Interviewer: A histidine juts from a helix in the middle of this site, with valines and a leucine further along. The target is an ImmA/IrrE family metallo-endopeptidase from Halomonas, possibly a single domain of it.

Target sequence: MSCRKLTTKVTPQSRESIQCEAQSFRDTLELSAPKVPIVHIYEVLQHVAEDELDLEVLEDDELPDEEAKTFPDTRLVQVRQSVYDAAFDGHARSRFTLAHELGHYFMHRDQPASFSRATNFPIFCDSEWQADRFASELLIDRRLFDSSWSVEQIMETFGVSRKAAKIALDDKLDEEKKKGHS

Starting 92-residue minibinder: RRRISRYISEETQEKIREEVAELKAALREEKKKGGSLPLSSLVPTPSSERIFSSASSIAQLFAKEFPPLSDDEKDILFKLIYPFAIIFEMRR

Predicted structure:
Amino acid sequence: MSCRKLTTKVTPQSRESIQCEAQSFRDTLELSAPKVPIVHIYEVLQHVAEDELDLEVLEDDELPDEEAKTFPDTRLVQVRQSVYDAAFDGHARSRFTLAHELGHYFMHRDQPASFSRATNFPIFCDSEWQADRFASELLIDRRLFDSSWSVEQIMETFGVSRKAAKIALDDKLDEEKKKGHS
Amino acid sequence: RRRISRYISEETQEKIREEVAELKAALREEKKKGGSLPLSSLVPTPSSERIFSSASSIAQLFAKEFPPLSDDEKDILFKLIYPFAIIFEMRR
Repeated sequence: MSCRKLTTKVTPQSRESIQCEAQSFRDTLELSAPKVPIVHIYEVLQHVAEDELDLEVLEDDELPDEEAKTFPDTRLVQVRQSVYDAAFDGHARSRFTLAHELGHYFMHRDQPASFSRATNFPIFCDSEWQADRFASELLIDRRLFDSSWSVEQIMETFGVSRKAAKIALDDKLDEEKKKGHS
Repeated sequence: RRRISRYISEETQEKIREEVAELKAALREEKKKGGSLPLSSLVPTPSSERIFSSASSIAQLFAKEFPPLSDDEKDILFKLIYPFAIIFEMRR
């Protein structure tokens, strides 16, 4: 999914809790279209909420080991220039990378200091898993499609990769089976 | 370079910062009058007209610098500015 990032322990969040947070964020924005304007969100947060989000768009060689990273406690996001520009142009992978970092920004501040030393923890305490979950739920609103959709319809509607679309469709199928509807 | 925005010129960023300061001042004044600005409402009341005007000005400044925007995209920019400004100012 993302490049070589070390995951850290964070306070636990269930898949459903993260889904609710992402849906709440979309609802606050009252989007008129299903595709999230992730670069526009970053531009607004950076300039309008200056004290809350600090964005550094760096030359690729200044961030050589990863496409982007977030320092939640100082509200700083760093991203490669090539990734930021590709996301603006609609590239699905780059858009996911930005949504992933936004997950860290929203969910991973103020963690207990002892968590930085933790080496084994459940997946629902895994920071990278949580950020991936947030990015998926933010970009792909499961309330806007159903299991009759094709992977390709989800990809086009939400501007996401085939892998992300297939995961979301599988999740929707599981959700529908648990509710027993047809 | 630290806050490089490839889509917003430095001149426009300065204008945006000035309008954000005005928006924040208007929010503080509205709060002093005992006004309540529901976060879920994007339609300003008469008592919040200055707040709406500032948010609209900021959205227009962003729109000047982005590639040509549809009416829906302009509306998205306005909707992004208003709730974020309210949320962050209320937290202070």

How does the binder meet that histidine?

Designer: Every structure and binding outcome here comes from computation, and none is a measurement. The histidine is the target's His40. The binder's second and third helices cover the stretch from there to Val48, while its opening loop reaches the target's Tyr84, Asp85 and Phe88.

Interviewer: In that opening loop, what is the predicted outcome of Tyr7 to Ile?

Designer: Essentially unchanged binding, so the starting design remains the current lead. Tyrosine rests against the target's Tyr84 and Phe88 and hydrogen-bonds to Asp85. Isoleucine keeps the aromatic neighbours and adds Glu43, but gives up the hydrogen bond, and the salt bridge from binder Arg6 to Asp85 also disappears. Nonpolar contact seems enough to compensate.

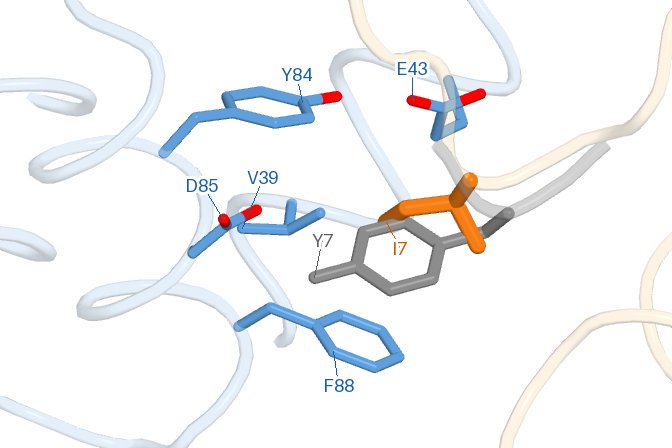
Binder Tyr7 to Ile near the target's Tyr84, Asp85 and Phe88, with the old side chain gray, the new one orange and target residues blue. Dashes in these pictures mark polar contacts in a single prediction; a bond that most other predictions lack is treated as absent in the text.

Interviewer: Does Phe88 to His, in the binder's third helix, improve predicted binding?

Designer: No, it's roughly neutral, and isn't kept. The phenylalanine lies against the target's Ala49 and Glu52, whereas histidine only grazes Asp51 and Glu52. Binder Arg3 gains a salt bridge to the target's Glu62, which may offset the looser fit.

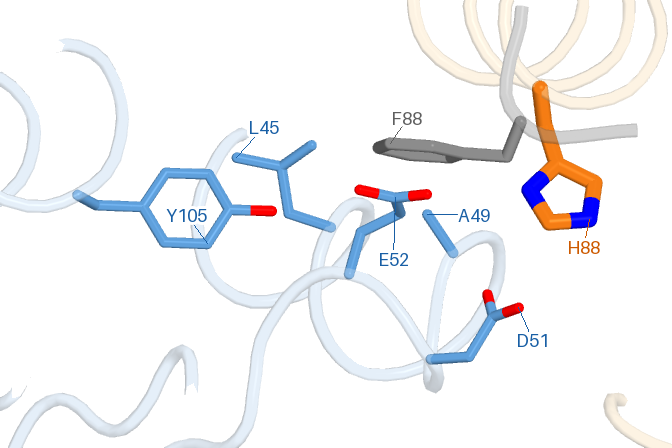
Binder Phe88 to His beside the target's Ala49, Asp51 and Glu52.

Interviewer: Is the Tyr7 to Phe variant a stronger or weaker binder than the current lead?

Designer: Stronger, by the prediction, and it becomes the current lead. Removing the hydroxyl ends the hydrogen bond to the target's Asp85, but the ring stays against Tyr84 and Phe88. I infer that this patch values a nonpolar ring of that size more than the polar link.

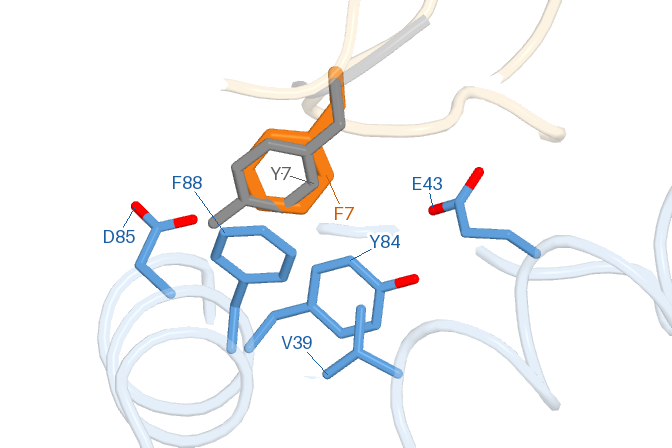
Binder Tyr7 to Phe with the target's Tyr84, Asp85 and Phe88.

Interviewer: If the binder carried Ile81 to Lys, would its binding get stronger?

Designer: No, it's expected to weaken. This third-helix isoleucine sits on the target's Val44 and Val48. With lysine, the complex has no reliable predicted arrangement, so I can't describe new contacts. Putting a charge against valines is probably costly, since they can't replace the water it sheds.

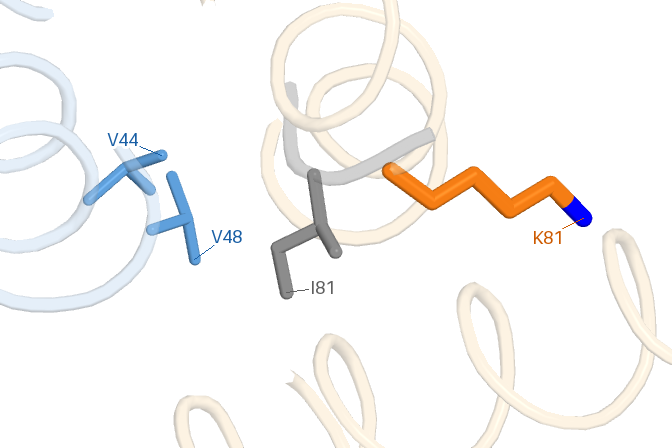
Binder Ile81 to Lys near the target's Val44 and Val48.

Interviewer: Could you say whether Phe7 to His is a favourable change?

Designer: Unfavourable, as modelled. Phenylalanine nestles against the target's Tyr84 and Phe88, while the histidine variant can't be placed on the target with confidence. A smaller, more polar ring presumably suits that aromatic patch poorly.

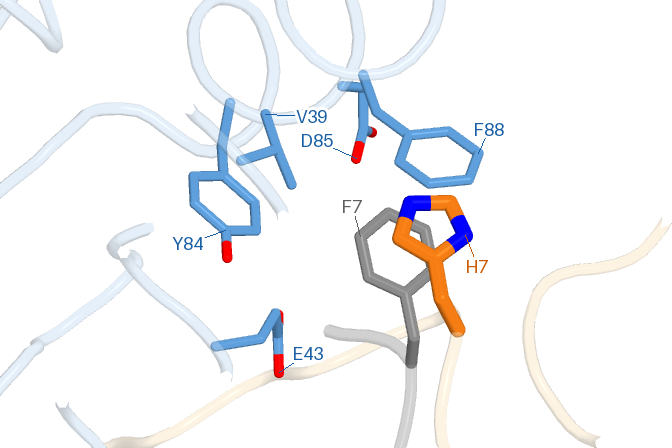
Binder Phe7 to His near the target's Tyr84, Asp85 and Phe88.

Interviewer: How would you characterise the next round, Leu80 to Val in the third helix?

Designer: Impaired binding is the prediction. Leucine reaches the target's Leu29, His40, Ile41 and Val44, and valine retains only Val44. Being a carbon shorter, it likely leaves this largely hydrophobic pocket underfilled.

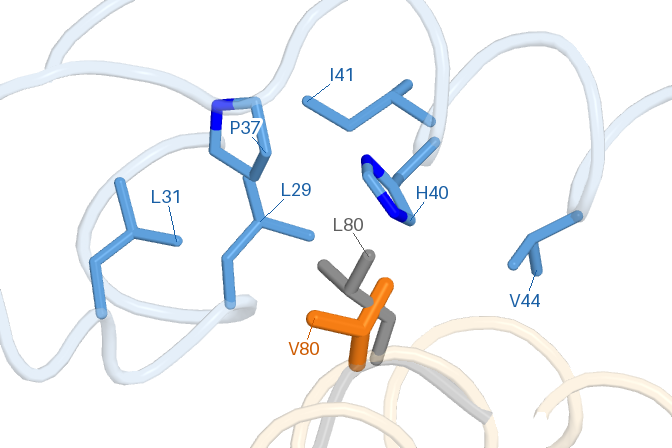
Binder Leu80 to Val among the target's Leu29, His40, Ile41 and Val44.

Interviewer: Does Phe66 to Ile, in the loop after the second helix, improve binding?

Designer: No, it's computed to be about neutral, so Phe66 stays. Either side chain touches the target's His40, Glu43 and Phe88. Elsewhere, binder Lys24 gains a salt bridge to the target's Glu50. Nonpolar bulk appears sufficient at position 66, with or without a ring.

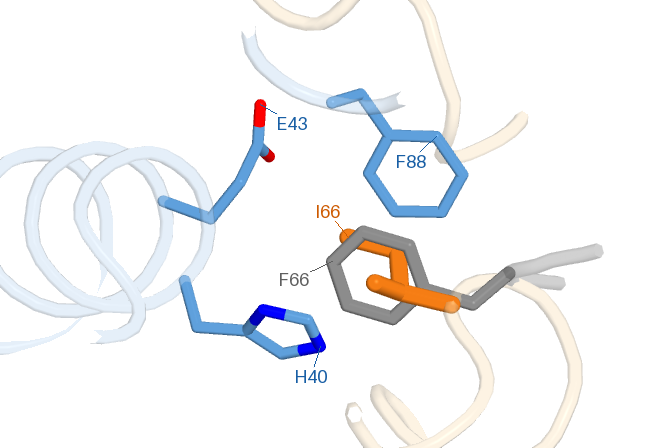
Binder Phe66 to Ile against the target's His40, Glu43 and Phe88.

Interviewer: Is Gln13 to Leu, in the first helix, stronger or weaker than the current lead?

Designer: It's predicted to be stronger, and is carried forward. Both residues lean on the target's His47, but leucine may make a better cover for the ring than a polar amide does. The surrounding fit shifts too: binder Phe7 gains the target's Val39 and binder Phe88 gains Leu45, though binder Phe84 loses Val44.

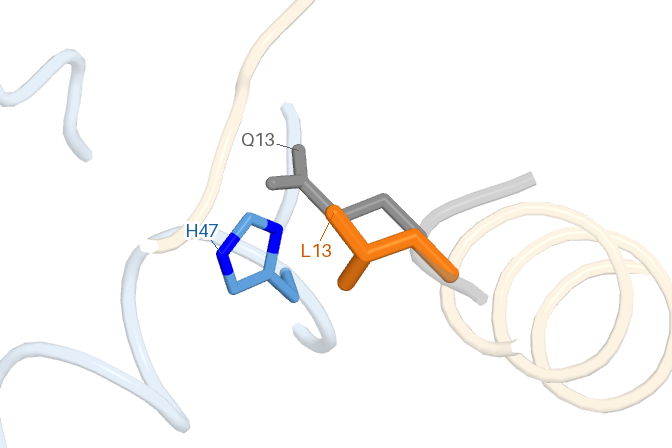
Binder Gln13 to Leu beside the target's His47.

Interviewer: If the binder carried Phe7 to Trp, would it hold the target more tightly?

Designer: No, modelled binding weakens. Tryptophan touches the same target residues as phenylalanine, Val39, Glu43, Tyr84 and Phe88, yet neighbouring binder Arg6 loses contact with Val57 and Gln81. The larger ring may be nudging the loop out of place.

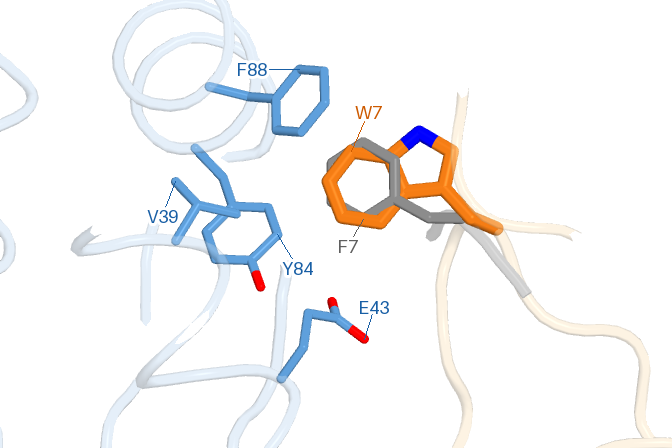
Binder Phe7 to Trp among the target's Val39, Glu43, Tyr84 and Phe88.

Interviewer: Is Leu69 to Asp, in the loop before the third helix, favourable for binding?

Designer: No, the prediction is unfavourable. Leucine presses against the target's His40, and aspartate hardly reaches it. A carboxylate can pair with histidine in principle, but here the nonpolar covering seems to be what counts.

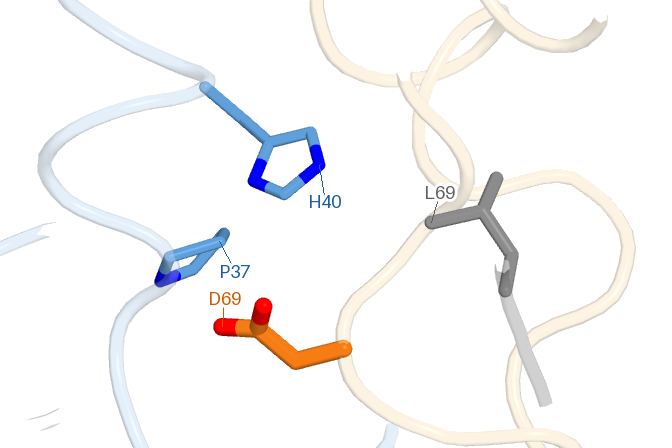
Binder Leu69 to Asp near the target's Pro37 and His40, with the old binder laid onto the new pose.

Interviewer: What outcome does Arg92 to Gln give, at the binder's C-terminus?

Designer: Heavily impaired binding, as computed. In the current lead, arginine forms a salt bridge with the target's Glu52, while glutamine finds no lasting partner. The target's Glu50, Asp51 and Glu52 make an acidic loop, which plausibly rewards a long, positively charged side chain.

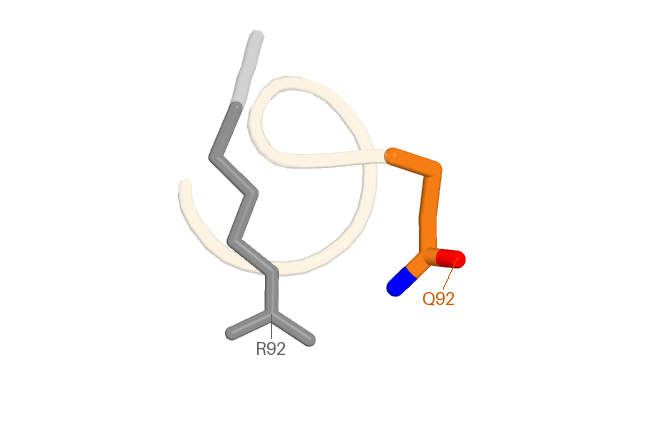
Binder Arg92 to Gln, with the old binder laid onto the new pose and no target residue near enough to draw.

Interviewer: Does Leu80 to Ile improve binding to the target?

Designer: Yes, according to the prediction, and it joins the current lead. Isoleucine keeps the target's Leu29, His40, Ile41 and Val44 and also reaches Leu45. Next door, binder Lys79 gains contact with Glu30 and a hydrogen bond to Ser32, although binder Leu77 leaves His40. Valine branches at the same carbon and fared worse, so the pocket seems to favour this shape only with enough length.

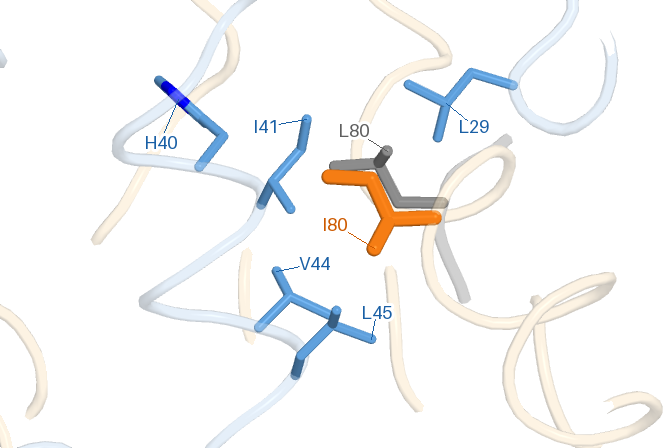
Binder Leu80 to Ile among the target's Leu29, His40, Ile41, Val44 and Leu45.

Interviewer: Is the Arg17 to Tyr variant, in the first helix, a stronger or weaker binder?

Designer: Much weaker in the prediction. Arginine has no persistent target contact, while tyrosine both touches and hydrogen-bonds to the target's His47. However, binder Ser40 loses its hydrogen bond to Glu30, and binder Glu73 loses its own to the Ser32 backbone. The new contact may shift the binder at the expense of those links.

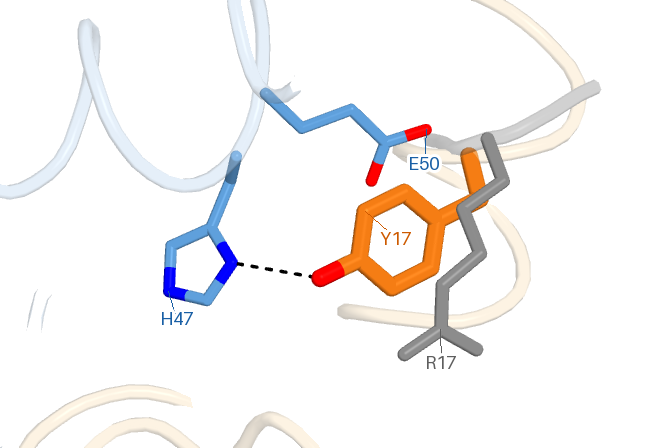
Binder Arg17 to Tyr near the target's His47 and Glu50.

Interviewer: With Asp72 to Ser, in the loop before the third helix, would binding get stronger?

Designer: No, it's expected to stay about the same, and the edit is dropped. Both side chains merely brush the target's Ser32 and Ala33, so this rim position probably contributes little. Binder Arg3 gains a salt bridge to the target's Asp54 without evident benefit.

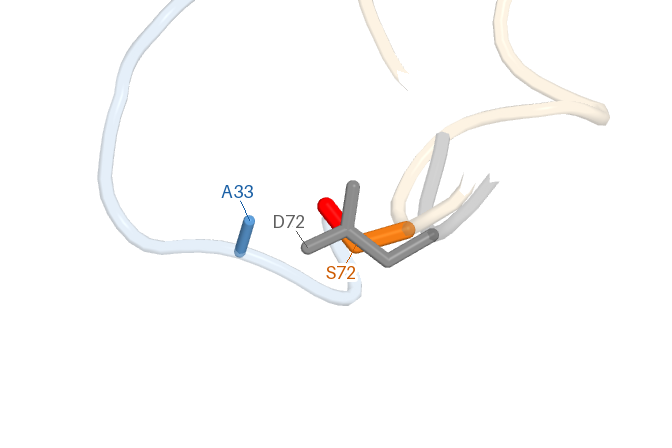
Binder Asp72 to Ser beside the target's Ala33.

Interviewer: Could you say whether binder Phe88 to Glu is favourable?

Designer: It's predicted to be strongly unfavourable. Phenylalanine contacts the target's Ala49 and Glu52. Glutamate keeps Ala49 but brings its negative charge close to Asp51. Since histidine was tolerated earlier, repulsion from the acidic loop is a likelier cause than the loss of phenylalanine alone.

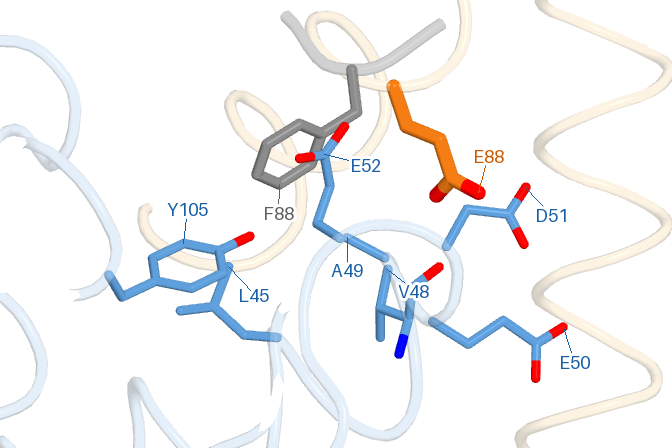
Binder Phe88 to Glu by the target's Ala49, Glu50, Asp51 and Glu52.

Interviewer: How would you characterise Pro67 to Gly, in the loop after the second helix?

Designer: Severely impaired binding, as modelled. The proline's backbone hydrogen-bonds to the target's His40, and with glycine no dependable binding arrangement emerges. Glycine has the same backbone carbonyl but far more freedom, so proline's rigidity may be what holds the loop in position.

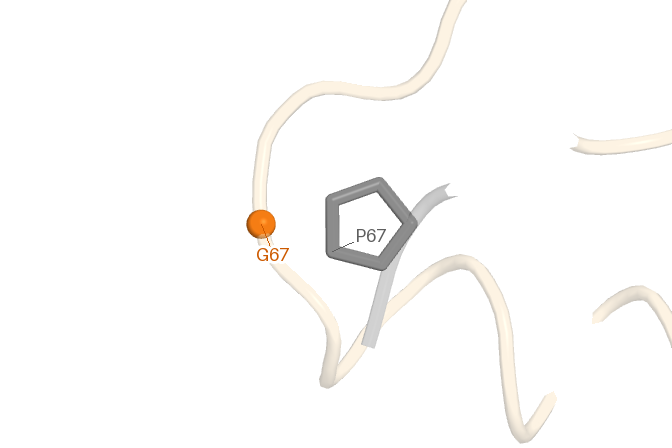
Binder Pro67 to Gly, with the variant laid onto the earlier design's pose and no target residue near enough to draw.

Interviewer: Does Phe62 to Met, in the second helix, improve binding?

Designer: No, it makes predicted binding far worse. The ring spans the target's Val44, His47 and Val48. Methionine keeps Val44 and picks up Glu43 but loses the others, and binder Leu69 comes away from His40. A flexible chain apparently can't replace a broad, flat ring across this helix.

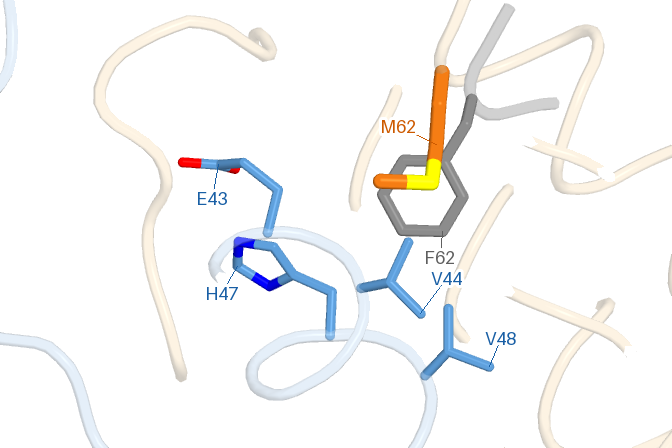
Binder Phe62 to Met with the target's Glu43, Val44, His47 and Val48.

Interviewer: Is Val20 to Ala, in the first helix, stronger or weaker than the current lead?

Designer: Far weaker, as computed, so it isn't kept. Both residues touch the target's Val48, so that contact doesn't explain the drop. Binder Phe7 loses Glu43, Ser40 loses Glu30 and Leu69 loses His40, which suggests that valine's bulk helps seat the whole binder.

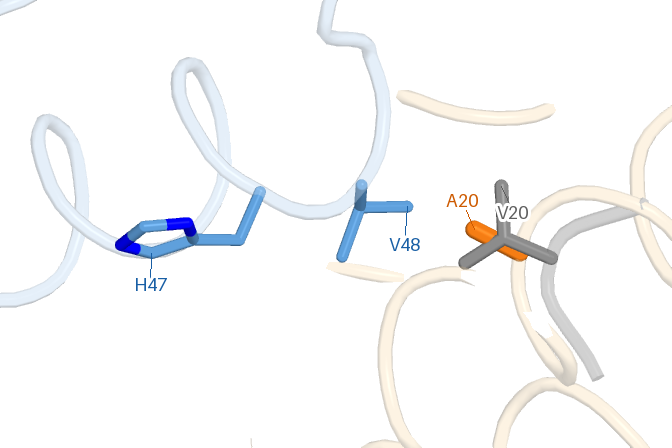
Binder Val20 to Ala near the target's His47 and Val48.

Interviewer: Which design comes out best overall?

Designer: The one carrying Tyr7 to Phe, Gln13 to Leu and Leu80 to Ile. Its predicted binding is far better than the starting design's, and its interface is modelled with confidence.

Final sequence: RRRISRFISEETLEKIREEVAELKAALREEKKKGGSLPLSSLVPTPSSERIFSSASSIAQLFAKEFPPLSDDEKDILFKIIYPFAIIFEMRR

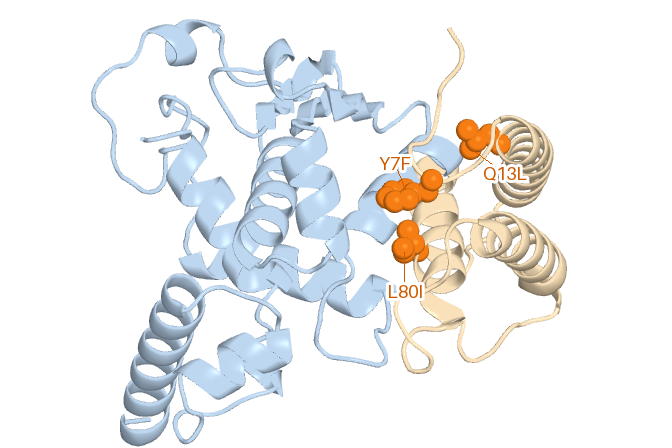
The whole final complex, with the target pale blue, the binder pale orange and the side chains that differ from the start as orange spheres.

Interviewer: What does this target want from a binder?

Designer: The predictions favour close nonpolar coverage of the target's helix from His40 to Val48. On the binder, that means isoleucine filling the pocket at 80, a hydrophobic side chain at 81, phenylalanine at 62, valine's bulk at 20 and leucine at 13 against His47. Around the target's His40, they favour rigid proline at binder position 67, leucine at 69, and phenylalanine or isoleucine at 66. The target's Tyr84 and Phe88 are best met by phenylalanine at 7, and its acidic loop by arginine at 92.

The predictions argue against charge at binder positions 69 and 81 of the kinds tried, aspartate and lysine, and against an acid at 88. They also disfavour shrinking 20 or 80, loosening 62 or 67, and histidine or tryptophan at 7. Tyrosine at 17 is one to avoid as well, since its new hydrogen bond comes with losses elsewhere in the interface.